The target was a peptidylprolyl isomerase from Myrmicinae ants, possibly a single domain of it: MEDQPKEEWLDIIGNGQLMKKVIKKGTKDVKPIQKDICTLTFTGVLDDGTVVEDQDNVSIQLGDFEVVQGLDLTIPLMELGEIAEIRIDPRFSYGTHGEGSVPPNATITYTVELKAIKDSPDIESLSIKERRELG

The starting design was a 93-residue helical minibinder: SEELLLEERRRETEKYLDRFFQEIVDRIRAGEEFSEEEILRMVGPFIYRFGEDIGPVVFFKEMKEFFKKKGVKPKTAELVIRLFKRGWKKLLQ

The two are predicted to dock like this:
């Protein structure tokens, strides 16, 4: 059902390590920014087809280390409702350490749907409240 | 062998993380607070030494799992993790 106009792989940082291809276009110029809450559905696969991540309808704060760096850098380029393939070198994924079913030095290709964008509240005031709860 | 060297590096990293996270758990149990300056002094050396091996996604995933294993209350774990995330973000700026 993905009979879209041909889209090409975009080399986001110029060295082949972070590549993006639009599968389904989103709402023009409606894009998330840092600290926004994004609702995503995504699947990450290794080059051999092994599924290593599979999340449906999850909300994450952009730039809060809830997804690999490659996704944090690429999701701001996505439009609301867009589906994209994002190929991520291990430098921007799980590195030389790996994690769970992700082996060391693994390239991961994600298929990501950006389902919703929501502005985030002021984090500094939550910090003060959070400290009182510790003490 | 490359596989053996990678496994030794992973073990070293996990051992360091266990000690790092255990210190935090011990301070939580003692009722101690974490100042921003203290968090920066803890996280900075970690990033310097292991930052190319482990990024923040793995770090905070492992922290959350360690806190759960050690019986840290979920709300306390959330609060402490958020403080350390803020510290990490500050060091990247």

The site lay mostly on two target loops. One presented acidic D64 beside the nonpolar F65, V67 and V68, and the other ran from Y94 through T96 and H97 to E99. Binder helices 3 and 4 surrounded F65, helices 1 and 2 reached the second loop, and helix 4 also met the target's E130 and L134. All structures and binding effects here were computed, not measured. Each variant was built on and compared with the best design so far, called the reference, and mutations always name binder residues.

E62R+K85N changed a helix 3 glutamate near the like-charged target E99, and a helix 4 lysine that lay against target F65 and bonded to both the side chain and backbone of D64. This form was predicted to grip the target less tightly. Its placement was too uncertain to read contacts from. Asparagine lacks lysine's reach and charge, a plausible cost, but the mutations could not be separated.

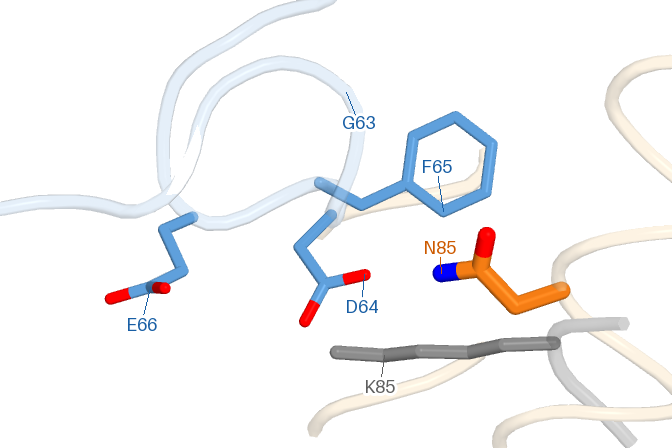
K85N beside target G63, D64, F65 and E66, with the old side chain gray, the new one orange and target residues blue. Only one of the repeated predictions is pictured each time, with dashes for its possible hydrogen bonds; some don't hold up in repeat predictions, and the text doesn't count them.

F60E+R86Q replaced a helix 3 ring that rested on target F65 and a helix 4 arginine with no steady contact. Carrying both, the binder was expected to attach far less firmly. No reliable pose emerged. A carboxylate may sit poorly beside F65, though R86Q could also have contributed.

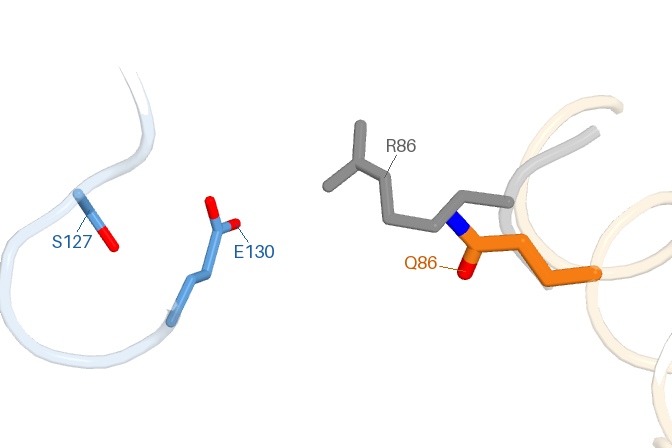
R86Q with target S127 and E130.

V58Q altered a helix 3 valine nestled against target Y94 and E99. Set against the reference, it was a weaker binder in the prediction. Glutamine kept E99 but left Y94, and binder I54 lost touch with target H97. A longer, polar side chain probably fitted this spot less well than compact valine.

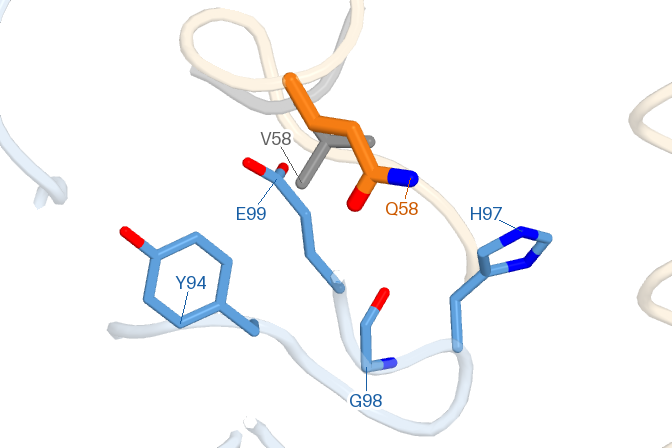
V58Q with target Y94, H97, G98 and E99.

I54V trimmed a loop residue that leaned on target H97. The predicted binding outlook was neutral, and the reference stayed. Valine still reached H97, so the extra methyl group seemed dispensable, as did a contact lost between binder E33 and target G135.

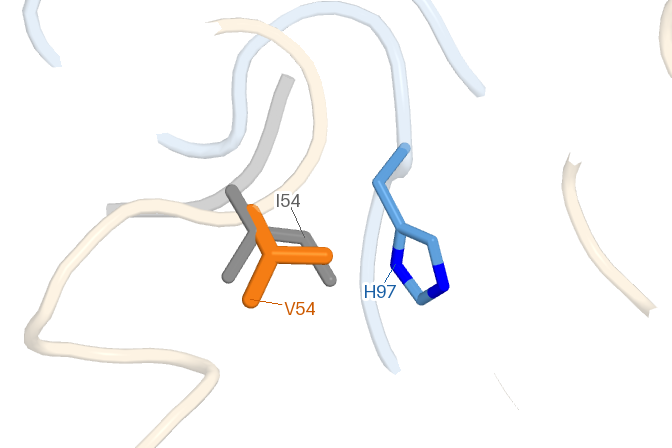
I54V with target H97.

L79H replaced a helix 4 leucine that touched target E130 and L134. The computed effect on binding was negligible, and it was not kept. Histidine found no steady partner, suggesting that this edge of the interface contributed little.

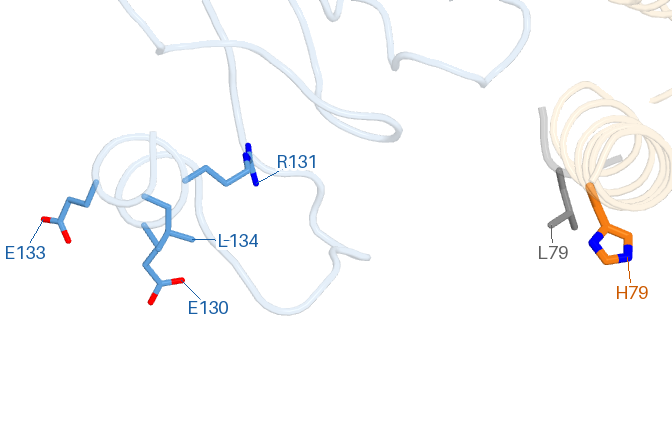
L79H with target E130, R131, E133 and L134.

E36Y put an aromatic ring on helix 2, where the glutamate had no steady target contact. This form was predicted to hold the target far less tightly. It could not be placed with confidence, and the contacts offered no explanation.

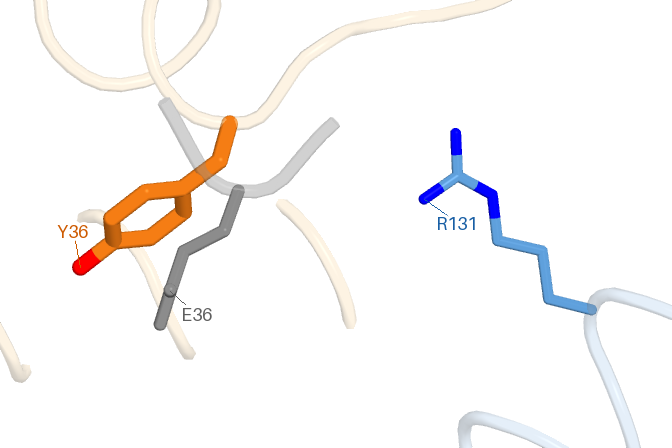
E36Y with target R131.

F60M exchanged the ring against target F65 for a flexible, nonpolar chain. With it, the binder was expected to attach about as firmly, and the reference stood. Methionine only grazed F65, so close aromatic contact from this position appeared unnecessary.

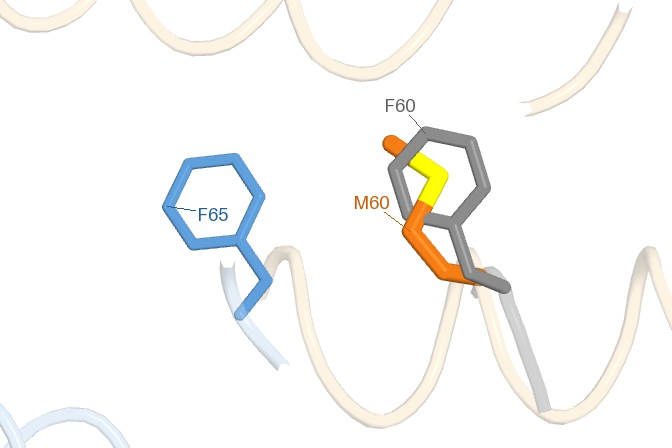
F60M with target F65.

R86E reversed the charge of the helix 4 arginine that lacked a steady partner. The variant was predicted to be a far stronger binder and became the reference. The pose shifted and binder R82 gained a salt bridge to target D64, while binder T13, E33 and L79 lost contact with target H97, G135 and L134, respectively. E86 itself sat near the like-charged D64, ordinarily a penalty, so the benefit was probably indirect, through the reseating of the binder.

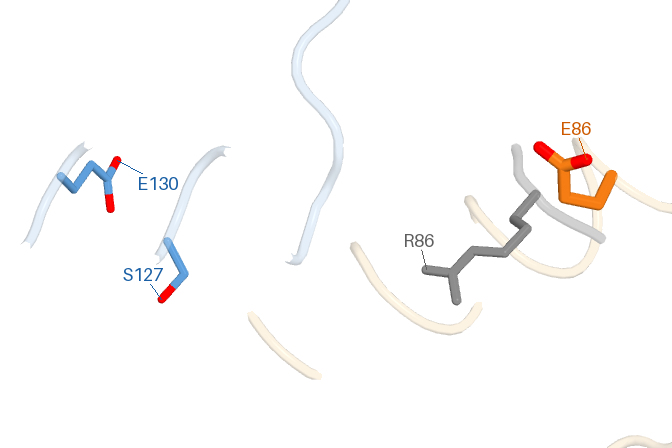
R86E with target S127 and E130.

E52T changed a helix 2 residue whose backbone hydrogen-bonded to that of target T96. The computed outlook for binding was unchanged, and the mutation was dropped. The backbone bond survived, as suits an interaction needing no particular side chain. Nearby contacts traded places, with binder T13 hydrogen-bonding to target H97 instead of binder E14. The bridge from binder R82 to target D64 also vanished, which cautioned against crediting it alone for the R86E gain.

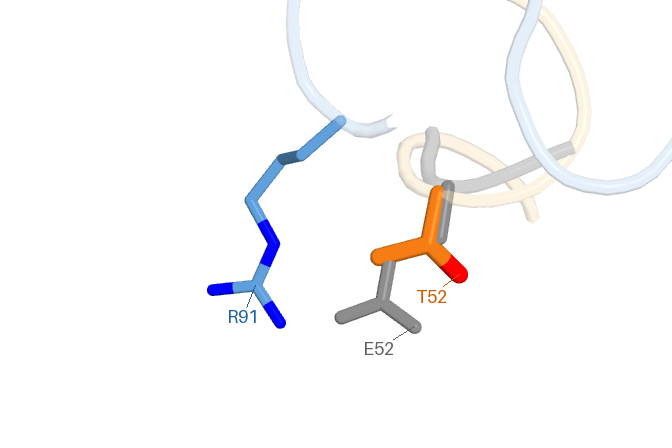
E52T with target R91.

K85R kept the positive charge at the position that bonded to target D64 and lay against F65. Its predicted effect on binding was unfavorable. Arginine retained the salt bridge and the hydrogen bond to D64's backbone but lost F65. Charge alone was apparently insufficient, and lysine's hydrocarbon stem likely mattered too.

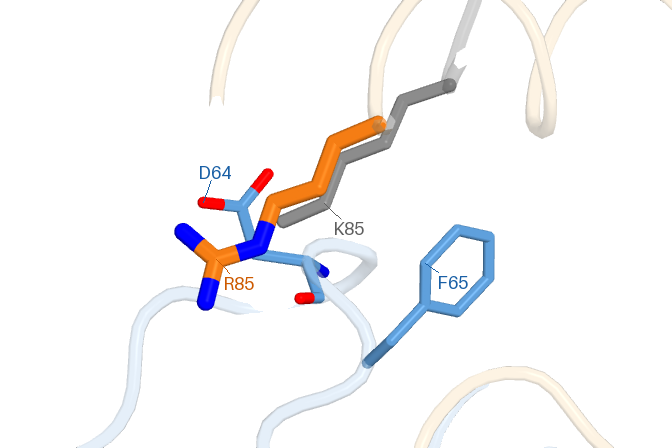
K85R with target D64 and F65.

V57K+E62H changed a helix 3 valine touching target F65, V67 and V68, along with the glutamate near target E99. This form was predicted to grip more tightly and became the reference. K57 gave up F65 but lay along target E66, V67 and V68 and hydrogen-bonded to Y94. H62 rested against target E99 and hydrogen-bonded to it, and binder T13 regained target H97. Lysine plausibly combined nonpolar contact with a useful polar tip, while histidine removed a repulsion, but neither was tested alone.

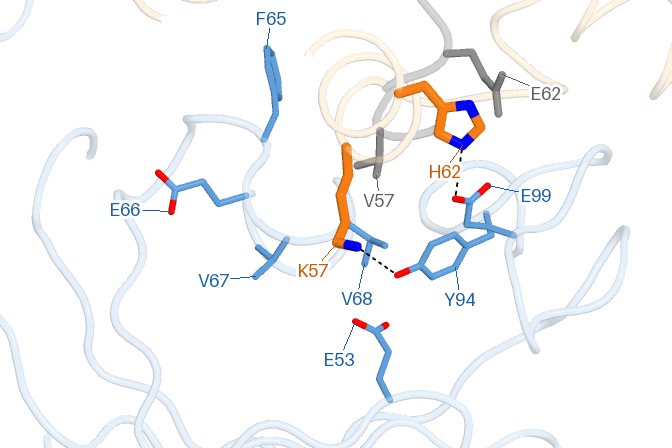
V57K+E62H with target E53, F65, E66, V67, V68, Y94 and E99.

K85E reversed the charge of the lysine spanning target D64 and F65. Carrying it, the binder was expected to attach far less firmly. Glutamate still touched F65, but the bonds to D64 disappeared, as did the bridge from binder R82. Together with K85R, this suggested that the position had to serve both target residues, and that an acid facing D64 was especially costly here.

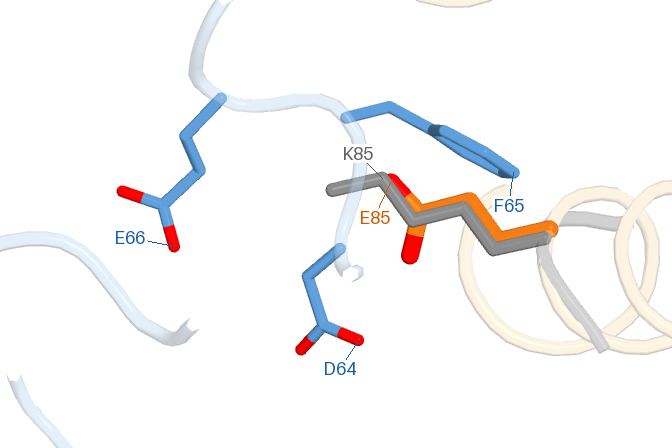
K85E with target D64, F65 and E66.

V58K lengthened and charged the valine that sat against target Y94 and E99. Compared with the reference, it was modelled as a far weaker binder. Lysine gained a salt bridge to target E99 and a hydrogen bond to the backbone of G98, yet left Y94, and binder E14, H62 and R82 all lost interactions. As with glutamine, new polar character apparently could not replace valine's fit against Y94.

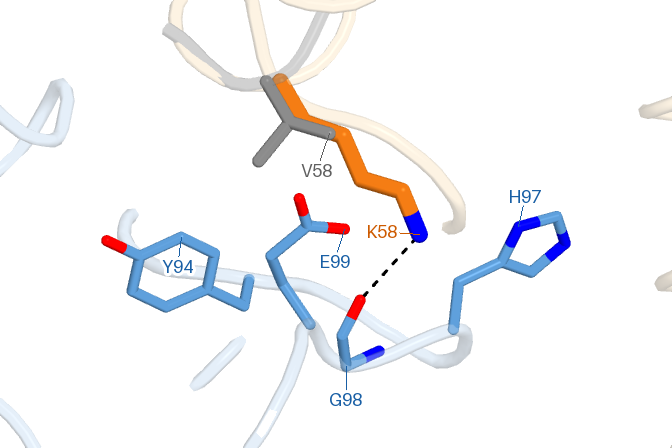
V58K with target Y94, H97, G98 and E99.

E52S shortened a glutamate that in this reference formed a salt bridge with target R91, besides its backbone bond to T96. The predicted outlook was neutral, so the reference was retained. Serine kept only the backbone bond, implying that the bridge to R91 added little.

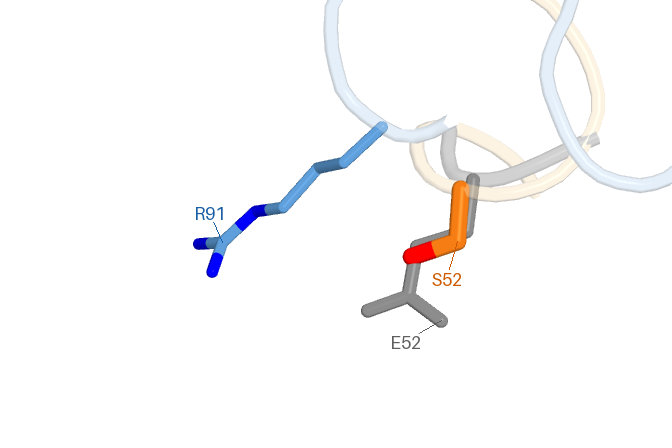
E52S with target R91.

D53L+K85V replaced the lysine at target D64 and F65, and a helix 2 aspartate hydrogen-bonded to target T96 and, through its backbone, to H97. The computed effect on binding was strongly unfavorable. L53 kept only the backbone bond, and V85 touched D64 and F65 without any polar bond. The hydrogen bonds from binder E14 to target H97 and from binder K57 to target Y94 went too. Removing polar anchors from both loops was the likely cause, in unknown shares.

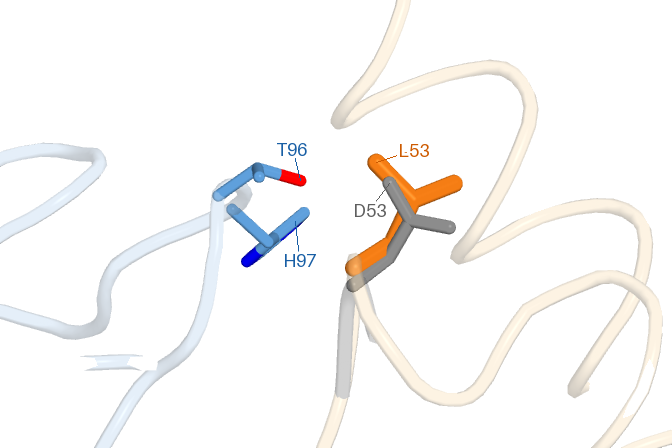
D53L with target T96 and H97.

L6S+D53N changed that same aspartate and a helix 1 leucine that only brushed target T96, P104 and N105. This form was predicted to grip less tightly. Serine remained a marginal contact, while asparagine kept the hydrogen bonds and added a backbone bond to T96. Binder T13 lost target H97, but the contacts did not clearly explain the decline or assign it to either mutation.

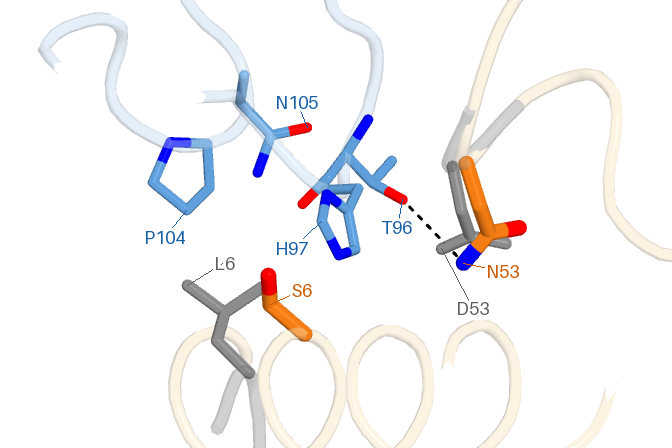
L6S+D53N with target T96, H97, P104 and N105.

E14S+F60L altered a helix 1 glutamate that lay against and hydrogen-bonded to target H97, plus the ring on target F65. With both, the binder was expected to attach less firmly. Serine scarcely reached H97, while leucine still met F65. Binder R82 lost its bridge to target D64, and binder K85 its bond to that residue's backbone. Since F60M had been tolerated, the weakened hold on H97 was a reasonable suspect, though it was not isolated.

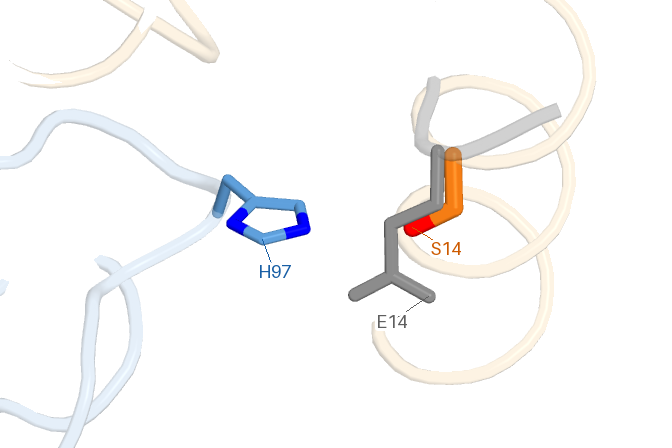
E14S with target H97.

F60V+K85G shrank two side chains bordering target F65, the lysine also being bonded to D64. Against the reference, this was a far weaker binder by prediction. Valine still touched F65, but glycine hardly did, and binder K85, R82 and K89 no longer supplied their salt bridges to target D64. Binder E86 gained one with target K35. The loss at D64 probably dominated, and glycine may also have loosened the helix, but F60V could have added to the cost.

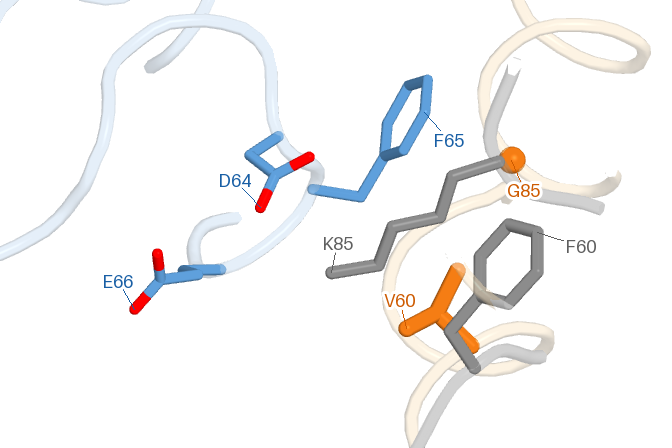
F60V+K85G with target D64, F65 and E66.

The best design overall carried V57K+E62H+R86E, had a confidently modelled interface, and was predicted to bind far better than the start: SEELLLEERRRETEKYLDRFFQEIVDRIRAGEEFSEEEILRMVGPFIYRFGEDIGPKVFFKHMKEFFKKKGVKPKTAELVIRLFKEGWKKLLQ

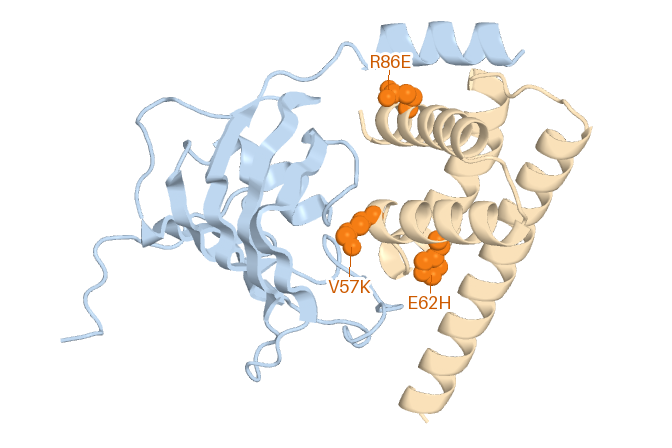
The final complex, with the target pale blue, the binder pale orange and the side chains that differ from the start as orange spheres.

At target D64 and F65, the predictions favored positive charge alongside nonpolar contact. Binder K85 supplied both, and every variant that replaced it fared worse, even arginine. Binder R82 and K89 added charge around D64, while P56, F60, W88 and L92 enclosed F65, with methionine an acceptable substitute at 60. Glutamate at binder position 86 was strongly preferred to arginine, apparently through the pose it produced.

At the target loop from Y94 to E99, the predictions favored compact, nonpolar valine at binder position 58 and, as a pair, lysine at 57 reaching Y94 and histidine at 62 meeting E99. Binder D53 and E14, which hydrogen-bonded to target T96 and H97, seemed worth keeping, although they were only changed alongside other mutations. Binder positions 52, 54 and 79 tolerated the substitutions tried. The choices to avoid were long polar side chains at 58, any tested replacement at 85, especially an acid, and, for reasons left unexplained, tyrosine at 36.